# Questions for a helix-and-strand surface

The binder covers a surface formed by helices and the strand edge beside them on a ParE-like toxin domain-containing protein from Candidatus Uhrbacteria. It is an antibody Fv, with a heavy chain (HC) and a light chain (LC). Nobody has measured binding here: the structures and the effects of every substitution are a prediction model's output.

Target sequence: MKIIIASSFDRDYQKLPQELQRVADKQIELLSADLAHPSLRLKKLGGHAHTWEIRISKGYRILIEFEGSTMILYRVGPHNITRRPV

Starting binder: VH: EVQLVESGGGLVQPGGSLRLSCEASEIISEFYRMNWVRQAPGKGLEWVSIIWYETIIYYADSVKGRFTISRDNSKNTMYLQMNSLRAEDTAVYYCARQKGVRELDFWGQGTLVTVSS VL: QSVLTQPPSVSAAPGQKVTISCSGSSSNIGSYSVSWYQQLPGTAPKLLIYDNNKRPSGIPDRFSGSKSGTSATLGITGLQTGDEADYYCGTKDSSTNGIVFGGGTKLTVL

Backbone model:
Amino acid sequence: MKIIIASSFDRDYQKLPQELQRVADKQIELLSADLAHPSLRLKKLGGHAHTWEIRISKGYRILIEFEGSTMILYRVGPHNITRRPV
Amino acid sequence: EVQLVESGGGLVQPGGSLRLSCEASEIISEFYRMNWVRQAPGKGLEWVSIIWYETIIYYADSVKGRFTISRDNSKNTMYLQMNSLRAEDTAVYYCARQKGVRELDFWGQGTLVTVSS
Amino acid sequence: QSVLTQPPSVSAAPGQKVTISCSGSSSNIGSYSVSWYQQLPGTAPKLLIYDNNKRPSGIPDRFSGSKSGTSATLGITGLQTGDEADYYCGTKDSSTNGIVFGGGTKLTVL
């Protein structure tokens, strides 16, 4: 499974406190190794055809879109980013 | 242990171009950020550029618009295309792997770029 | 100019202890972890300390790091002539997308 990091993800990531950046990095590494790992809590977002989320910490998420065998990480932040992407 | 080897340095006139390469001894996952860091003779370390997943790219203000970082993971190689070179670009250029958020855990030996008429 | 300030040089005799300071602000050391790099004469830098106070494998425990407020400190005990090198602190500044380095400190072992 290929991972692509969108520029929108990196803009969000750069605004995170360092501890959350570190946890996000651990979850991205885990995602690349085992998509089914329970700590990711992978879940499809209602109302979005191809949008999923994974958990990085309490109250914080990464948004993912699947395109074939590619995962595009495009947002990271508080749970309210699970609304429709910008 | 990852080993990084830079090449492509040399003497070039102002306004000229060089392409640096950084070859890794083993596959470096695109999960790791890769950096160029330079050091002018007798001076300190200066960060130049970073690449993450081939698409997340940043440059120091001093090189923006003149330098282009890229990576080819099939060749375990990172590149720095340097155009419109200036005397102040004279330095040893290091490639470095970034583990985690802030640490450059493996460094190459460096390649010298001299910009002089 | 570096936003991280280090003394240009320090010196001490073999067997002694030395500390090297790295002074920053709330936009860098106050918010982000600090790493330290050793550059022996004629060689590339090497990671010496990461995450403020952790040593990579192979770095002896006579090298230590600490951080308080907006300042970081590298400590070296039991100085050896082979410790003669330049030492750089590094961290993030909120204004940049890459690592910012201190100006470097030359350690002379007399």

Numbering runs sequentially along each chain. On the target, the helices offer mostly polar and charged residues, among them D10, Y13, Q14, Q18, Q21, R22 and D25, while the strands offer K2, I3 and I5. In the starting model, HC R33 pairs with target D25, HC Y53 lies against I3 and I5, and the LC reaches Q14 and Q18.

## From Q18 to the strand at I5

What happens when Y32 in the first LC loop loses its ring, Y32→N?

Prediction: computed binding goes up, and this variant becomes the best design so far. Y32 packs against target Q18, whereas N32 hardly meets it. Elsewhere, LC N97 gains packing on target Q14. Perhaps a small polar side chain is easier to accommodate here, but the contacts give only a partial explanation.

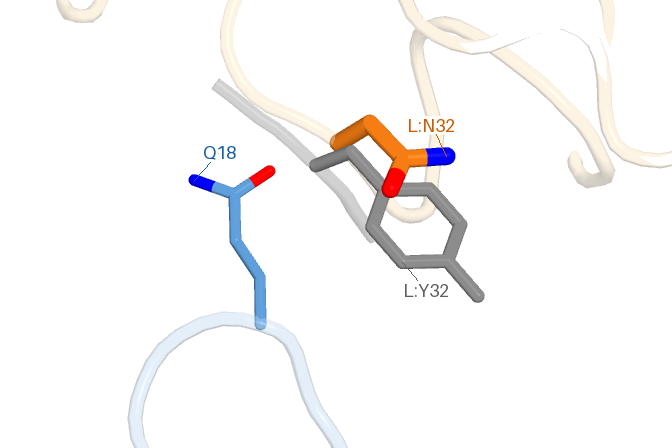
LC Y32→N near target Q18, with the old side chain in gray, the new one in orange and the target in blue. These views use one predicted model apiece and draw its polar contacts as dashes; the description keeps to bonds found in a majority of the models.

In the second HC loop, T55 sits by the target strand. What does a greasy side chain do there, T55→I?

Prediction: the substitution is predicted to impair binding, so it is not kept. The T55 side chain hydrogen-bonds to the backbone of target I5; I55 has only slight contact with I5. HC Y53 also loses its packing on I28, although LC K92 gains a hydrogen bond to the backbone of Q14. A likely reason is that isoleucine's side chain cannot hydrogen-bond.

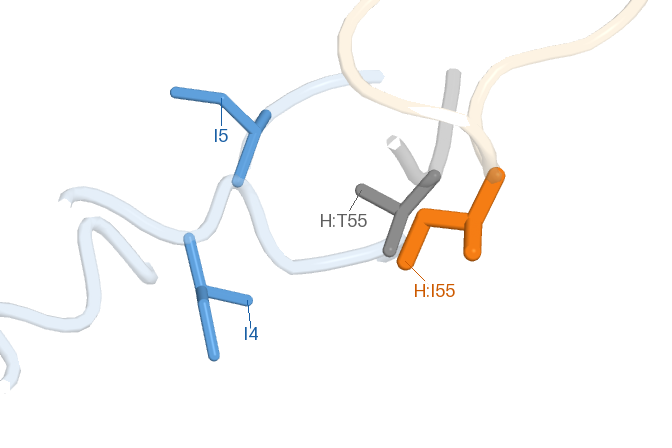
HC T55→I beside target I4 and I5.

E103, in the third HC loop, makes no steady contact with the target. Does reversing its charge matter, E103→K?

Prediction: this variant comes out behind, and the best design so far stands. K103 makes no steady contact either, but its neighbors change: HC V101 loses packing on target Q21, and LC S33 loses a hydrogen bond to R22. One possible reason is that added positive charge suits a region containing R22 poorly.

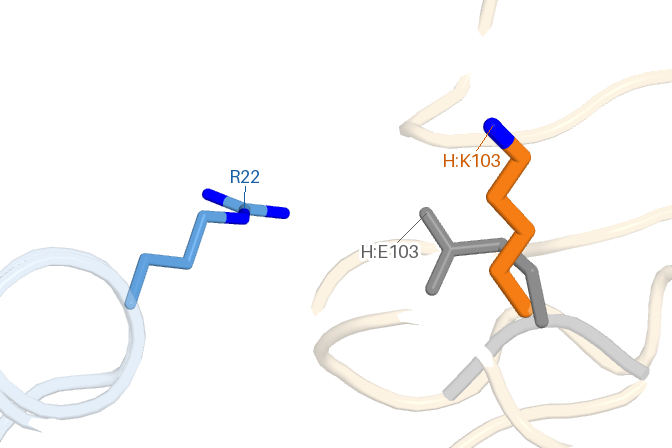
HC E103→K, shown with target R22.

What if position 55 takes a long, charged side chain while the first LC loop gains another, HC T55→R with LC S31→R?

Prediction: computed binding barely moves, and the pair is not carried forward. R55 loses the hydrogen bond to the backbone of I5 and finds no steady partner, and HC Y53 again gives up I28. LC residue 31 only grazes Q18 before and after. These losses do not explain an even result; the LC substitution may offset them, but the pair cannot show that.

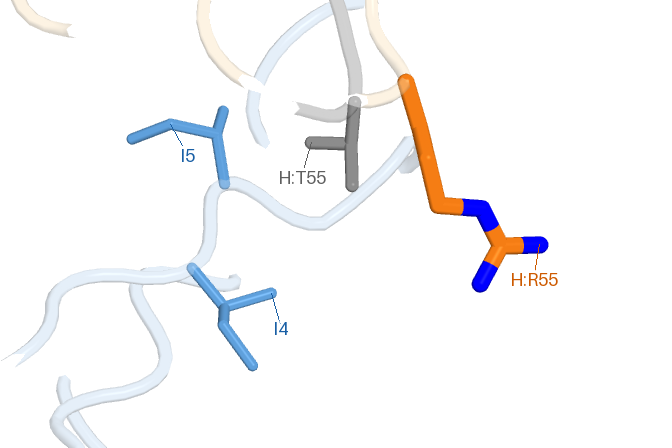
HC T55→R beside target I4 and I5.

## Along the helix at Q21 and across to D10

HC V101 packs on target Q21 and R22. What follows from a slightly larger side chain there, together with a positive charge in the first LC loop, HC V101→I with LC S31→K?

Prediction: the pair is computed to be favorable and becomes the best design so far. I101 keeps both contacts and adds packing on Q18, while K31 touches Q18 as lightly as S31 did. The extra bulk of isoleucine plausibly helps, but the two substitutions are not separated.

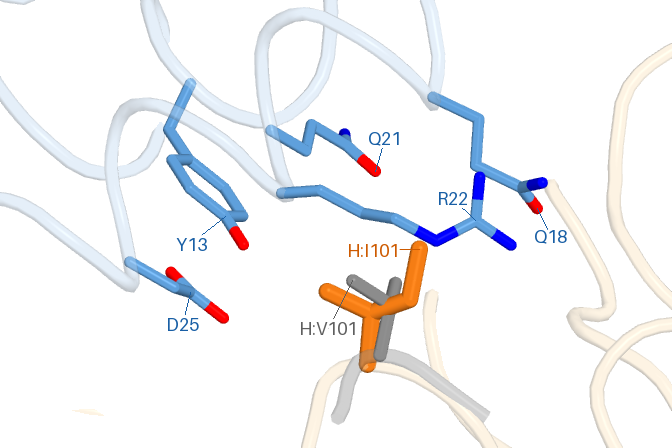
HC V101→I among target Y13, Q18, Q21, R22 and D25.

Two HC positions change next: Y53, which lies on target I3 and I5, and R102, which hydrogen-bonds to Q21. What does Y53→E with R102→L do?

Prediction: predicted binding is far weaker, and the variant is dropped. The model no longer places the binder reliably, so no new contacts can be read. A negative charge facing two isoleucines is a plausible cause, but the loss of R102 could also contribute.

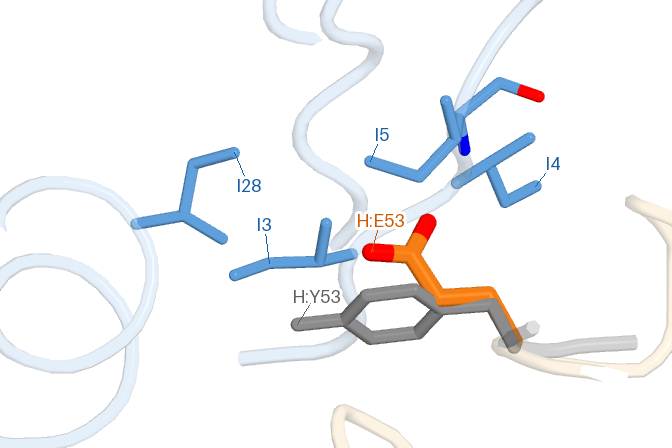
HC Y53→E laid onto the earlier design's pose, near target I3, I4, I5 and I28.

HC Y58 both packs on target D10 and hydrogen-bonds to it. Can a smaller ring stand in, Y58→H?

Prediction: there is next to no change, and the best design so far stays in place. H58 keeps the hydrogen bond to D10 but loses the packing, while HC W52 gains packing on I5. Histidine is also aromatic and polar, which may be why it serves about as well.

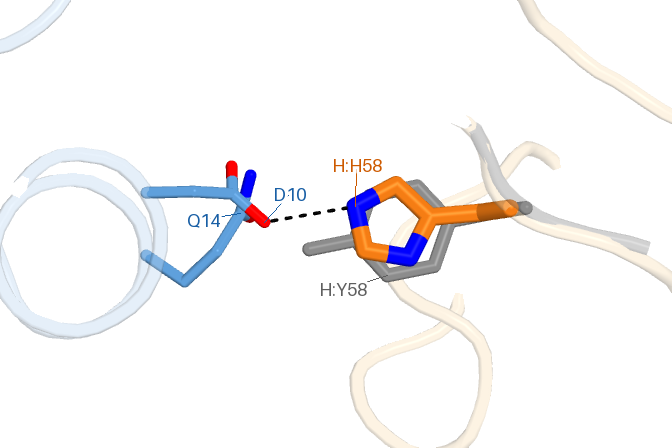
HC Y58→H near target D10 and Q14.

What if R102 alone gives way to a short, uncharged side chain, R102→T?

Prediction: this variant comes out ahead and becomes the best design so far. That is surprising on contacts alone. The hydrogen bond to Q21 disappears, T102 only brushes Q18, HC F31 loses I28 and HC I101 loses R22. Nothing in the listed contacts accounts for the gain, though it does suggest that R102's hydrogen bond is dispensable.

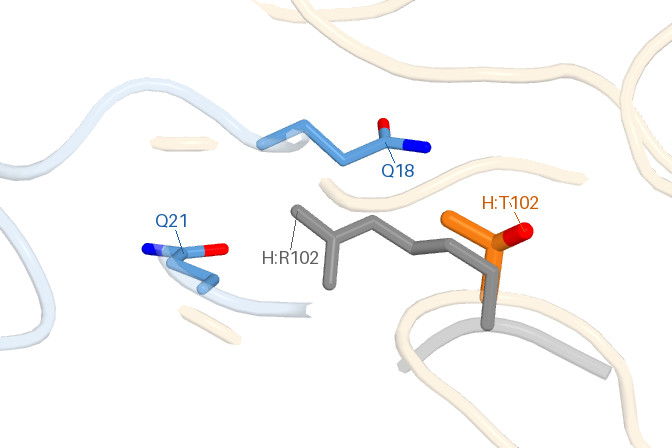
HC R102→T near target Q18 and Q21.

## Between D10, Q18 and Q14

Now one substitution adds an acid and another removes one. What comes of HC Y58→D with LC D51→S?

Prediction: the pair is computed to be strongly unfavorable and is rejected. Y58 had packed on and hydrogen-bonded to target D10, and LC D51 had formed a salt bridge with R22; the variant has no dependable pose to compare. Placing D58 near D10 brings like charges together, and S51 cannot replace a salt bridge. Either could be responsible.

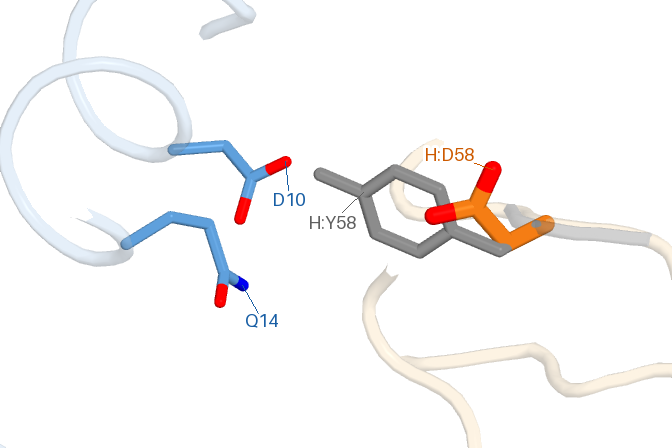
HC Y58→D laid onto the earlier design's pose, near target D10 and Q14.

HC I101 now packs on target Q18 and Q21. How does a small polar side chain compare, I101→S?

Prediction: computed binding goes down, and I101 stays. S101 keeps only a faint touch on Q18. With no other substitution involved, the likely reason is the loss of nonpolar bulk.

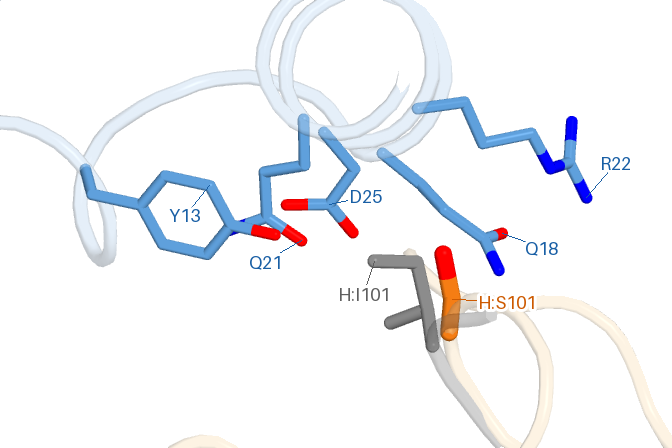
HC I101→S among target Y13, Q18, Q21, R22 and D25.

LC K92, in the third LC loop, hydrogen-bonds to target Q14. Is another positive side chain equivalent, K92→R?

Prediction: it is not; the variant falls behind, and K92 remains. R92 still hydrogen-bonds to Q14 and carries the same charge, so the contacts do not explain the drop.

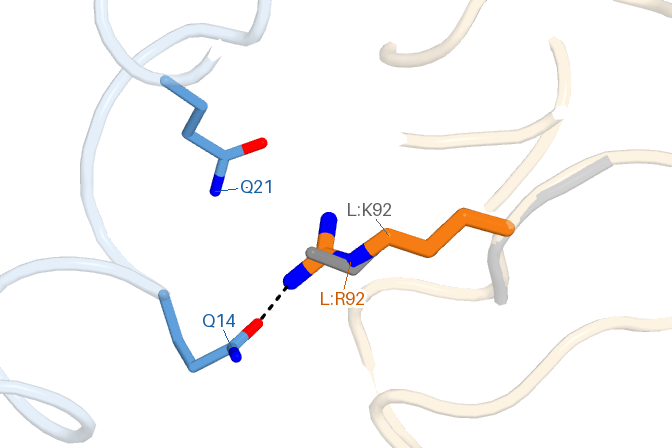
LC K92→R near target Q14 and Q21.

What if HC Y58 loses its ring but stays polar, while LC K31 loses its charge, HC Y58→N with LC K31→Q?

Prediction: predicted binding is much weaker, and neither substitution is carried forward. The model gives no trustworthy placement. Y58 had the more substantial role, packing on and hydrogen-bonding to D10, while K31 barely reached Q18. Losing the aromatic ring is therefore a reasonable suspect, though not an isolated one.

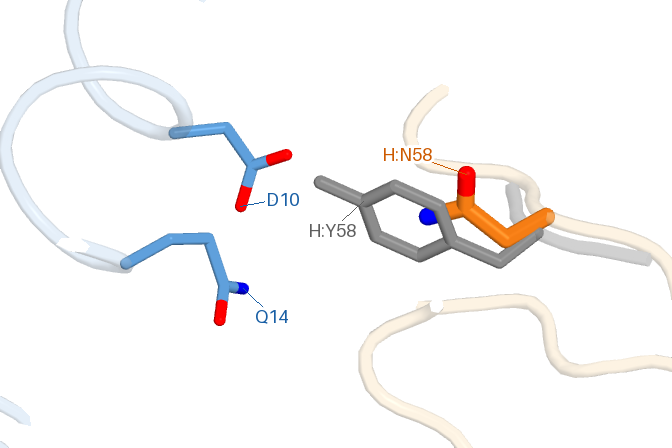
HC Y58→N laid onto the earlier design's pose, near target D10 and Q14.

## Around D25, D10 and Q18

Two HC aromatics are exchanged for other aromatics. What does F31→Y with Y58→W do?

Prediction: the pair is predicted to impair binding, and the best design so far is unchanged. F31 packs on target D25 and E29; Y31 keeps only E29. W58 retains the hydrogen bond to D10 but not the packing, and HC W52 trades I28 for I5. The reduced packing may matter, but the share of each substitution is unknown.

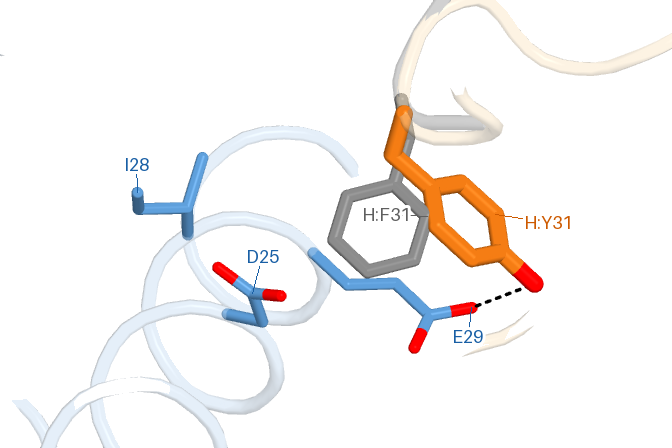
HC F31→Y near target D25, I28 and E29.

HC R33 hydrogen-bonds to target Y13 and forms a salt bridge with D25. Will a different positive side chain do, when LC K92 also becomes aromatic, HC R33→K with LC K92→Y?

Prediction: the variant comes out far behind and is discarded. Its pose is too uncertain for contacts to be compared. Lysine keeps the charge but lacks arginine's broader polar group, while Y92 gives up a positive charge. Either change might be to blame.

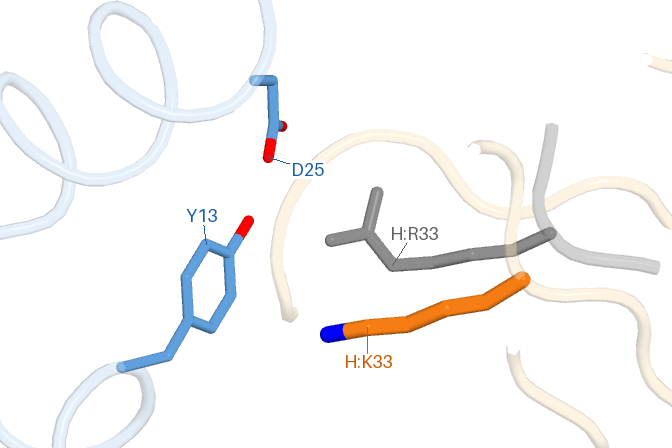
HC R33→K near target Y13 and D25.

HC I56 packs on target I5 and D10, and LC N32 barely meets Q18. What happens with a slightly smaller HC side chain and a ring restored to the LC, HC I56→V with LC N32→Y?

Prediction: binding is predicted to improve, and the pair is carried forward. V56 keeps both of I56's contacts, and Y32 packs on Q18 again. That renewed packing may help, even though Y32→N also came out ahead earlier. The surroundings have since changed, and the present pair does not isolate either substitution.

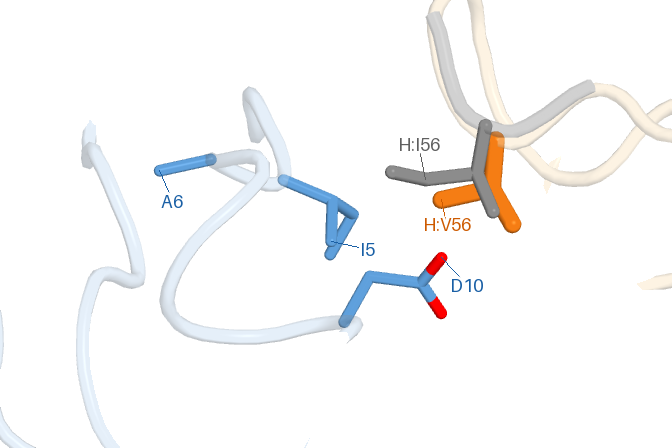
HC I56→V near target I5, A6 and D10.

## The finished interface

This last variant is the overall best, with computed binding far stronger than the starting design's. It differs from the start by HC I56→V, V101→I and R102→T, and LC S31→K; LC position 32 is tyrosine again.

Final binder: VH: EVQLVESGGGLVQPGGSLRLSCEASEIISEFYRMNWVRQAPGKGLEWVSIIWYETVIYYADSVKGRFTISRDNSKNTMYLQMNSLRAEDTAVYYCARQKGITELDFWGQGTLVTVSS VL: QSVLTQPPSVSAAPGQKVTISCSGSSSNIGKYSVSWYQQLPGTAPKLLIYDNNKRPSGIPDRFSGSKSGTSATLGITGLQTGDEADYYCGTKDSSTNGIVFGGGTKLTVL

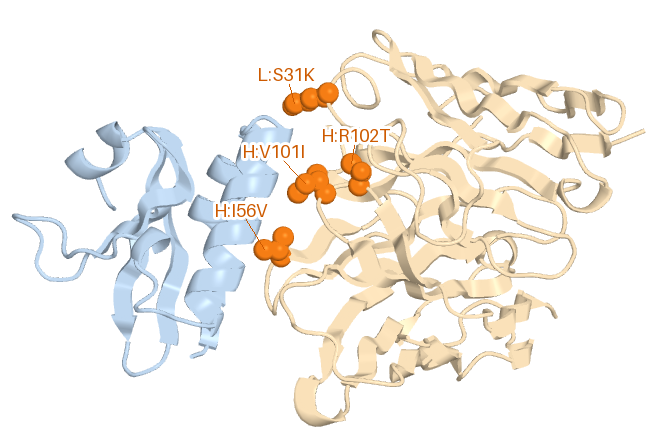
The whole final complex, with the target in pale blue, the binder in pale orange and the side chains that differ from the start as orange spheres.

## What this target wants from a binder

Across the helices, the predictions favor matched polar and charged partners. HC R33 serves Y13 and D25, LC K92 serves Q14, and LC D51 pairs with R22. Only K92 was tested alone, where arginine was worse; the evidence for R33 and D51 comes from paired substitutions. HC 101 wants nonpolar bulk against Q18 and Q21: serine alone was worse.

By the strands, the predictions favor an aromatic at HC 53 over I3 and I5, and a compact, branched nonpolar side chain at HC 56. Acid at 53 looks risky, though it was tested only alongside another change. Threonine suits HC 55 better than isoleucine does, while arginine, tested with an LC change, broke even. HC 58 should keep a ring that can hydrogen-bond to D10: tyrosine and histidine are about equal, and the variants with aspartate or asparagine fared far worse, each with a second substitution.

Two further cautions stand on single substitutions: avoid lysine at HC 103, and do not assume that every hydrogen bond helps, since threonine outdid arginine at HC 102. LC 32 remains open, because both asparagine and tyrosine appeared in improved variants.